The target is a bacterial peptidylprolyl isomerase.

Target sequence: MQSTPVRIENLMKVRLNIKTADAEHHDVVGTPFTFIYGVGLEGITPFEKALFGKSIGDRIHMEIPATAHCETLGHLELPIGEQTGILAPRTLEITVTDISRPADREVVKAMAGGSSCSDCGCGCGAH

Starting minibinder sequence: SKESEELKEEIIKILDLINDIINMIQIFGDKDTKKAKKELRELLKLLDKIEKKEEKKDEEVDFLLSYARKKISRFMKKLEKMEEEEKKNN

Predicted complex (target, then binder):
Amino acid sequence: MQSTPVRIENLMKVRLNIKTADAEHHDVVGTPFTFIYGVGLEGITPFEKALFGKSIGDRIHMEIPATAHCETLGHLELPIGEQTGILAPRTLEITVTDISRPADREVVKAMAGGSSCSDCGCGCGAH
Amino acid sequence: SKESEELKEEIIKILDLINDIINMIQIFGDKDTKKAKKELRELLKLLDKIEKKEEKKDEEVDFLLSYARKKISRFMKKLEKMEEEEKKNN
């Protein structure tokens, strides 16, 4: 708890600060995003793969091809859009701001929500 | 009930083990798909044992069993596709 840095791993509750890095004058502050790691039915998304093993304070730069946002974000596309307003991002600057152990109830809730987006067609991240 | 809560805890532990297998393939680049499939089949057997312990139907236990089985099934299909692509490229 006190002396060893906690690292992102399966079923951890992860809080991020996310910015789009597409424009020089936007997203100075960023927006918080919280999720439970590893609850997607399709396995680990490329988004989550980039976060594996990171600690609080780590920064991740992520480039998402225009044709692969659904594949890269998977079940996380909808919750990212809902919590941050970021839609179809091409470039993300991510800072890990917190990692904690969720209650089992939170994990079950995330699995129920995540499973609806796991069948992600092009519509999962759209209005 | 206390029995349903214990079963839910067991299934969540199995889901964590499923994720460990997925991580070996998807994050750590392990190419041993036969080992992964064997381990996933063992986890399916554990899920079957948990289902047999369920004396009274509980919706959350049934959800978690279905979720875990679906996750294994989907990843099994990915492993089979990886094996087919490897054979095609010999």

Every structure and binding outcome described here is a computational prediction, not a measurement.

Trial 1 applies E60V to the starting binder, which serves as the first template (the best design so far), and predicted binding is unchanged. E60, on binder helix 3, has no persistent contact with the target, and valine only grazes target V108. The position seems too peripheral for this added hydrophobicity to matter, and the edit is not kept.

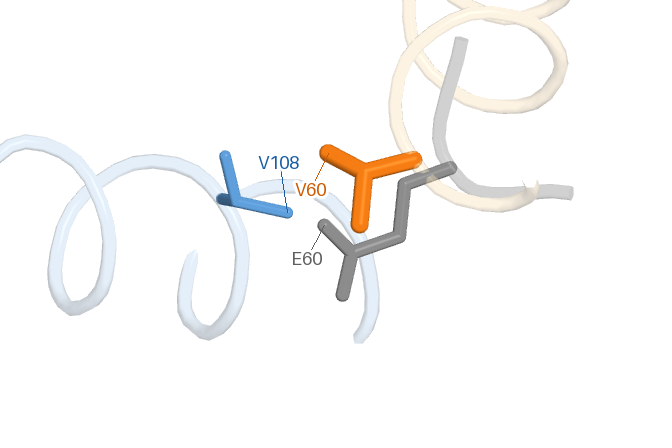
E60V beside target V108, with the old side chain in gray, the new one in orange and target residues in blue. Throughout, dashed lines are the polar contacts of just the one model drawn; the text follows the consensus of the predictions, so the two can differ.

Trial 2, N23V/I27V on helix 1, gives a predicted gain. Binder N23 hydrogen-bonds to target N10, whereas V23 rests against target I44 and F52; position 27 touches F52 before and after. Covering this hydrophobic patch is plausibly worth more than the hydrogen bond, although the edits are not separated. Both enter the template.

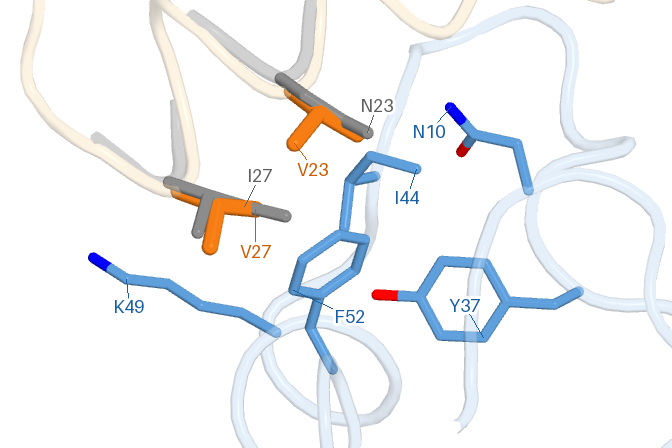
N23V/I27V with target N10, I44 and F52.

In trial 3, I12T/R74H, predicted binding is reduced. Threonine at position 12 of helix 1 loses contact with target D104. On helix 3, R74 lies against target L41 and forms salt bridges with E42 and D119, while histidine offers only a hydrogen bond to E42. Binder K70 also leaves target L41, and binder K78 loses its salt bridge to target E42. Either edit could be responsible, and neither is kept.

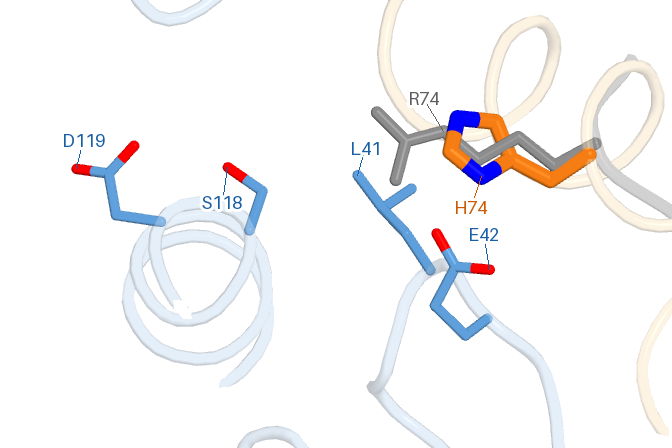
R74H with target L41, E42 and D119.

Trial 4, R74N, makes no appreciable difference to predicted binding. Asparagine replaces the salt bridges with hydrogen bonds to target E42 and the L41 backbone, so a positive charge appears dispensable here. The template retains R74.

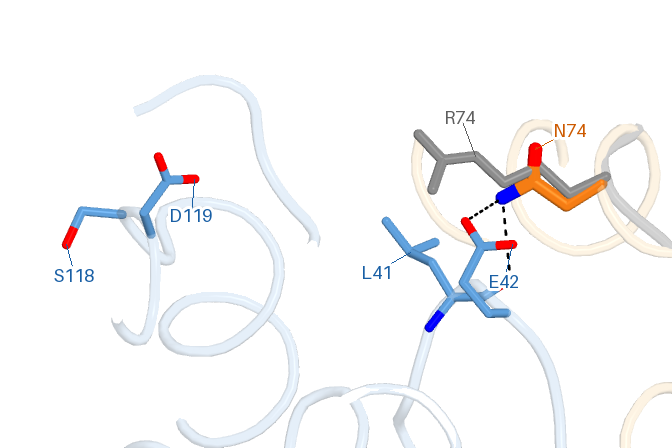
R74N near target L41, E42 and D119.

With R74I in trial 5, the modelled interface neither improves nor deteriorates. Isoleucine gives up the salt bridges and leans on target L41 and E42. Position 74 thus accepts charged, polar and aliphatic side chains, which suggests that the loss in trial 3 stems from I12T or from something particular to histidine. The template stands.

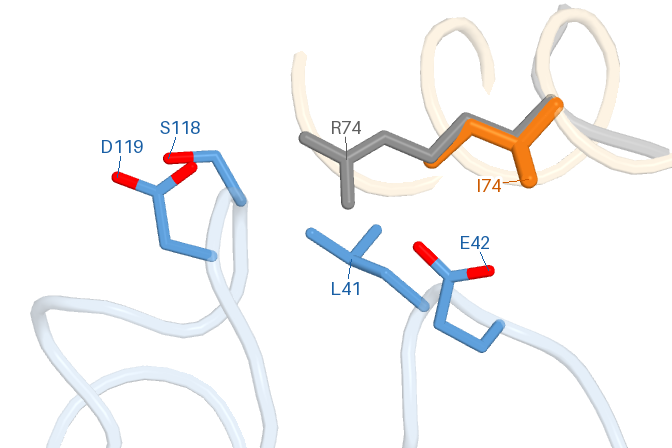
R74I alongside target L41, E42 and D119.

Trial 6, L64F/K71R on helix 3, produces a large predicted loss. F64 extends the leucine's contact with target V108 to M111, and R71, like lysine, touches target L41 and hydrogen-bonds to the G38 and G40 backbone. Helix 1 contacts also shift: binder D16 and V27 leave target L11 and F52, respectively, and binder E5 nears the like-charged target D104. The bulkier pair may disturb how the binder sits, and it is discarded.

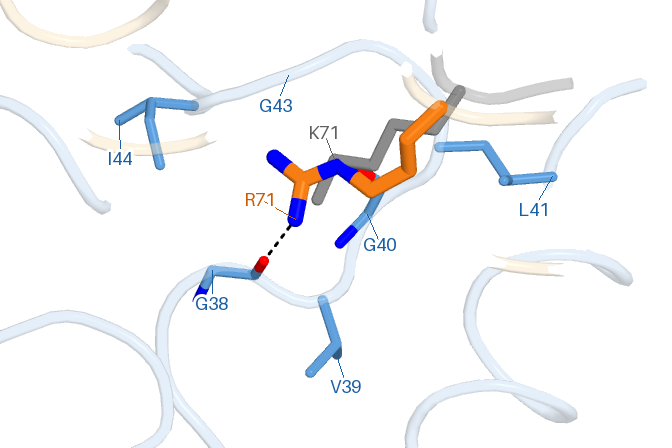
K71R with target G38, G40 and L41.

Trial 7, D16N/V27I, leaves predicted binding unchanged and is not adopted. Binder positions 16 and 27 still meet target L11 and F52, respectively, though binder K78 loses its salt bridge. Since isoleucine returns at no evident cost, V23 is the likelier source of the gain in trial 2.

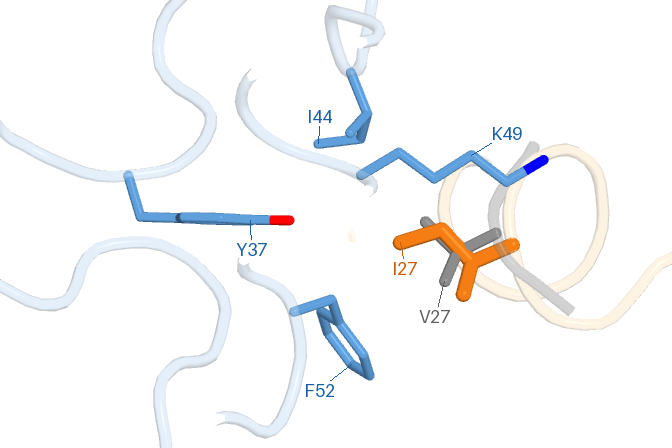
V27I with target I44, K49 and F52.

Trial 8, L15F/Y67T, is predicted to be neutral. On helix 1, F15 preserves the leucine's contact with target M111. On helix 3, Y67 hydrogen-bonds to the target V39 backbone and lies against L41, M111 and S115, whereas threonine merely brushes L41. The contacts do not explain why so much can be given up, though the larger F15 might compensate. The template keeps L15 and Y67.

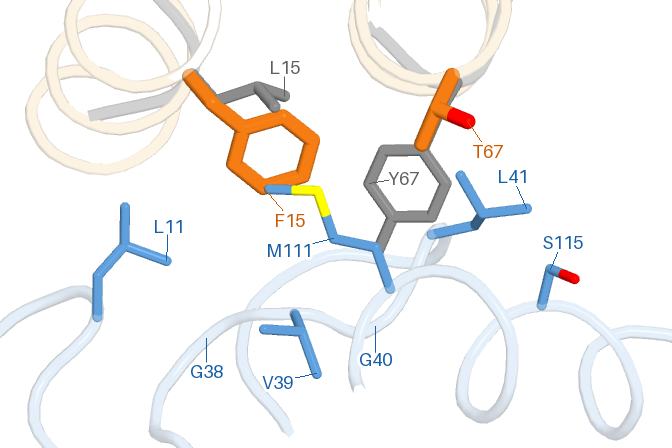
L15F/Y67T with target V39, L41, M111 and S115.

In trial 9, L64V/Y67P, the modelled interface deteriorates. V64 reaches target V108 and M111, but P67 retains only M111 among the tyrosine's partners, and binder F63 loses its own contact with that methionine. Proline lacks a backbone amide hydrogen and may distort helix 3, although its effect is not isolated. Both edits are dropped.

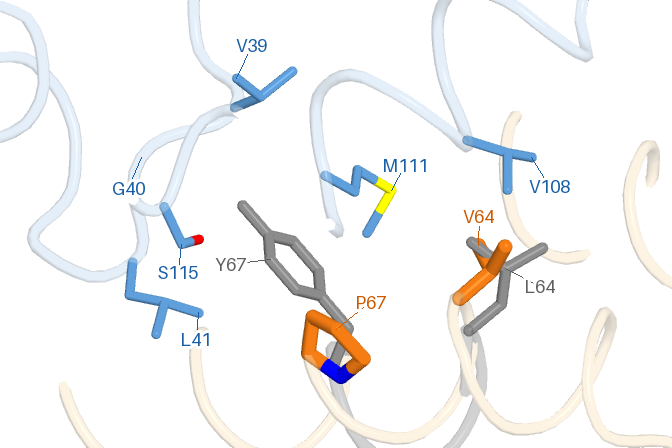
L64V/Y67P with target V39, L41, V108 and M111.

Trial 10, Q26D/K70A, is predicted to destabilize the complex. D26 on helix 1 maintains the glutamine's hydrogen bonds with target I44 and K49, while A70 on helix 3 scarcely reaches target L41. Binder K78 also loses its bonds to target E42. Reduced coverage of L41, or a new carboxylate in the vicinity of E42, could account for the result. Neither edit is retained.

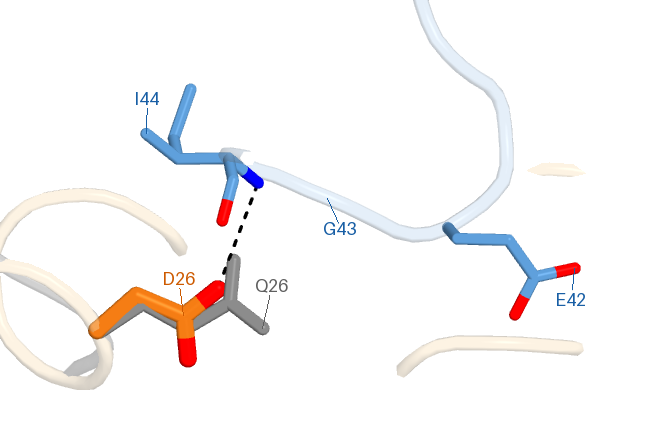
Q26D with target E42, G43 and I44.

Trial 11 makes the single edit F63V, and predicted binding is reduced. The phenylalanine on helix 3 spans target M111 and A112, but valine reaches only A112. A large side chain seems necessary to cover this part of the target helix, and F63 stays.

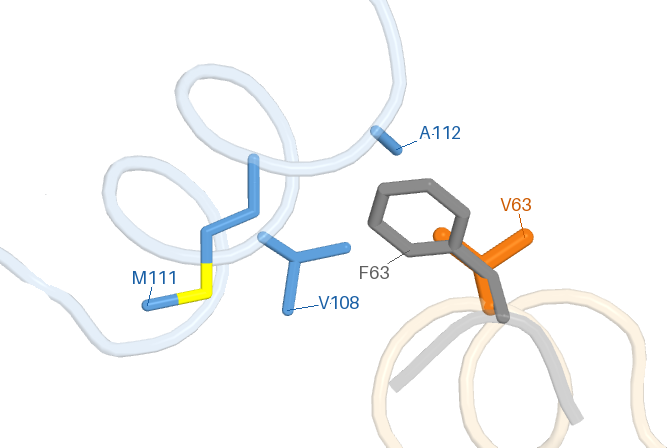
F63V with target V108, M111 and A112.

Trial 12, E60D/K71R, is predicted to destabilize the complex strongly. D60 loses a marginal contact with target V108. R71 preserves the lysine's backbone hydrogen bonds and additionally presses against target G40, while binder K78 loses its bonds to target E42. The arginine shared with trial 6 is a suspect, but each time it accompanies another edit. The template is unaltered.

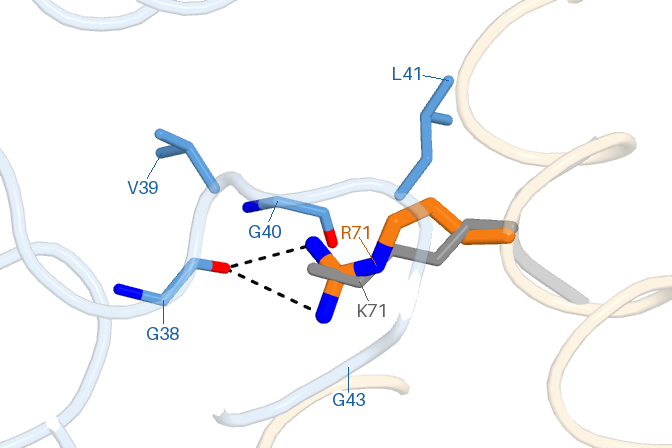
K71R beside target G38, V39, G40 and L41.

For I22H/K71M in trial 13, predicted binding is about level with the template, which is retained. M71 stays against target L41 but cannot donate the lysine's hydrogen bonds. On helix 1, H22 adds target I44 to the existing G43 contact, and binder N19 and Q26 make further contacts with the same loop. Either the lysine's bonds contribute little or these additions offset their loss.

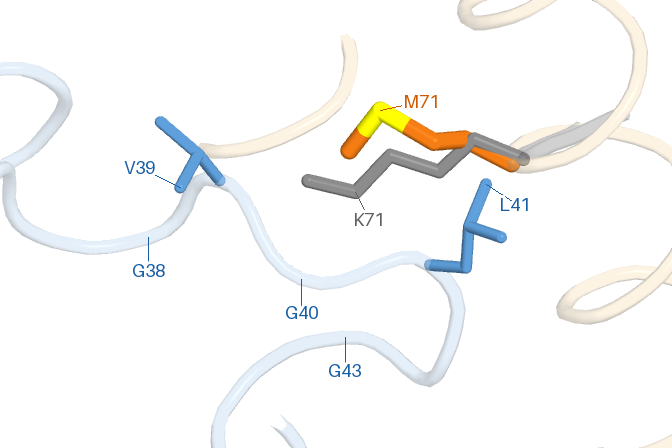
K71M with target G38, G40 and L41.

Trial 14, I22R/Y67N, brings a predicted loss. R22 takes over the backbone of target G38 and G40 from binder K71, which switches to target V39. N67 keeps only the tyrosine's contact with target M111. Competition between neighboring cations for the loop is one possible cause and the smaller residue at 67 another; both edits are set aside.

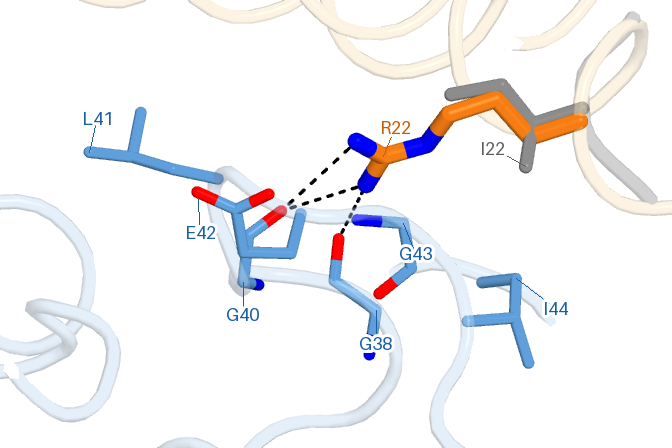
I22R with target G38, G40 and G43.

With N19Q on helix 1 in trial 15, the modelled interface deteriorates. Glutamine retains the asparagine's contact with target N10 and its hydrogen bond to the G38 backbone, and adds a hydrogen bond to N10 and packing against G38. These contacts do not explain the loss, although ordering and desolvating a longer polar side chain may be costly. The edit is not kept.

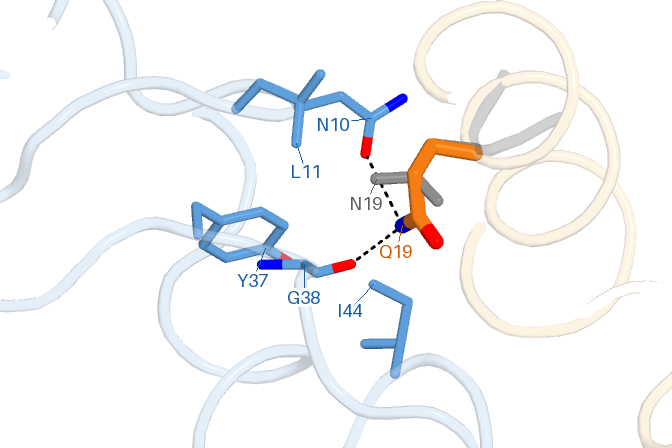
N19Q with target N10, L11 and G38.

In trial 16, V23N/F63L, predicted binding is sharply reduced. N23 exchanges nonpolar contacts with target I44 and F52 for hydrogen bonds to N10 and Y37, and L63, like valine earlier, touches target A112 but misses M111. Trials 2 and 11 suggest that both edits contribute by uncovering hydrophobic surface, though their shares are unknown. Neither enters the template.

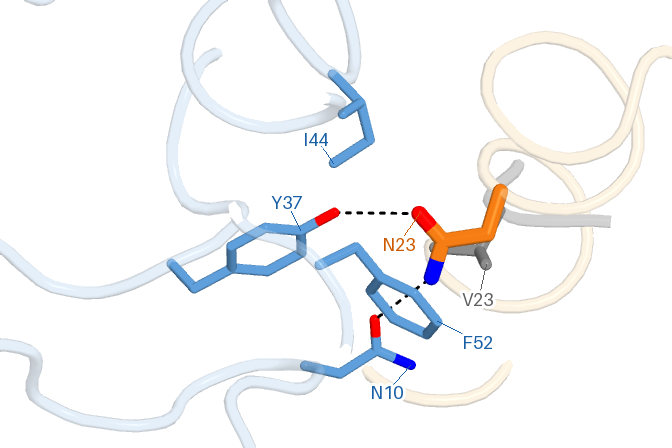
V23N with target N10, Y37, I44 and F52.

Trial 17, K71R alone, results in a predicted loss. The hydrogen bonds to target G38 and G40 persist, but arginine again presses on G40, and binder K78 loses its salt bridge with target E42. The broad guanidinium group may fit this loop less well than the slimmer lysine or methionine. The loss is smaller than in trials 6 and 12, hinting that the partner edits there add to it. K71 remains.

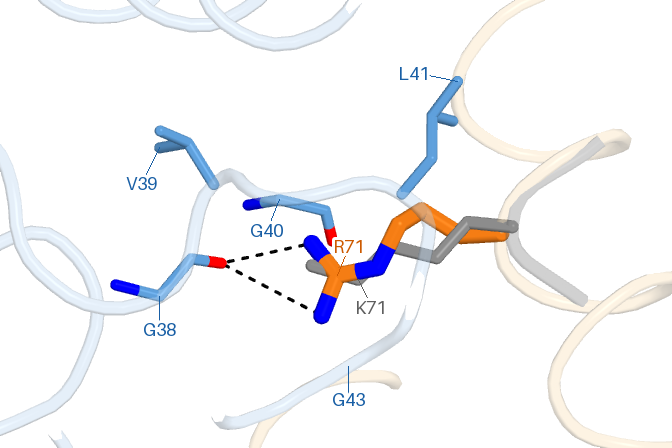
K71R near target G38, G40, L41 and G43.

Trial 18, N19L, is predicted to stabilize the complex. Leucine gives up the hydrogen bond to the target G38 backbone and nestles among N10, L11 and G38. Binder D16 moves from target L11 to hydrogen-bond with N10, and binder K71 loses contact with target L41. Together with N19Q, this suggests that the site rewards nonpolar fit over extra hydrogen bonds from position 19. The edit joins the template.

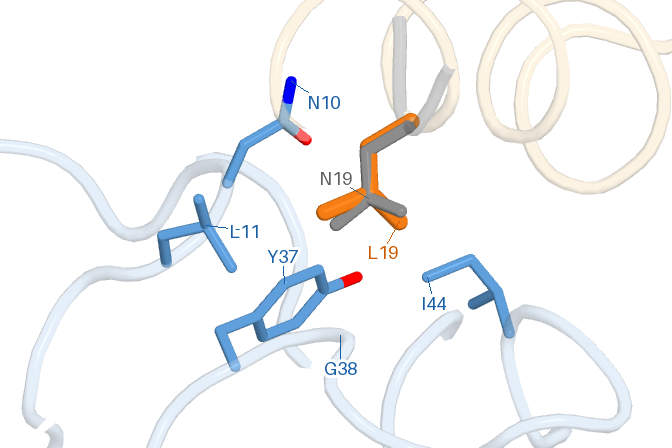
N19L with target N10, L11 and G38.

The best design overall carries N19L/N23V/I27V, with a confidently modelled interface and a large predicted gain over the start.

Final sequence: SKESEELKEEIIKILDLILDIIVMIQVFGDKDTKKAKKELRELLKLLDKIEKKEEKKDEEVDFLLSYARKKISRFMKKLEKMEEEEKKNN

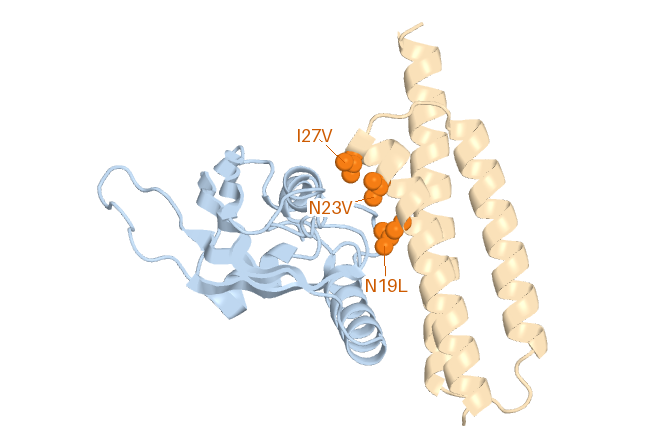
The final complex, with the target in pale blue, the binder in pale orange and the N19L/N23V/I27V side chains as orange spheres.

The predictions favor a binder whose helix 1 presents aliphatic side chains: leucine at 19 against target N10, L11 and G38, and probably valine at 23 against target I44 and F52, with valine or isoleucine at 27. Around these, binder D16 and D20 hydrogen-bond to target N10, and binder Q26 to the target I44 backbone. On helix 3, they favor phenylalanine at 63 to cover target M111 and A112, and lysine over arginine at 71, facing the backbone of target G38 and G40. Binder position 60 tolerates valine, and 74 tolerates asparagine or isoleucine. The clearest things to avoid are arginine at 71, glutamine at 19 and a smaller side chain at 63. Asparagine at 23, proline at 67, arginine at 22, I12T/R74H and Q26D/K70A are also disfavored, although that evidence comes only from paired edits.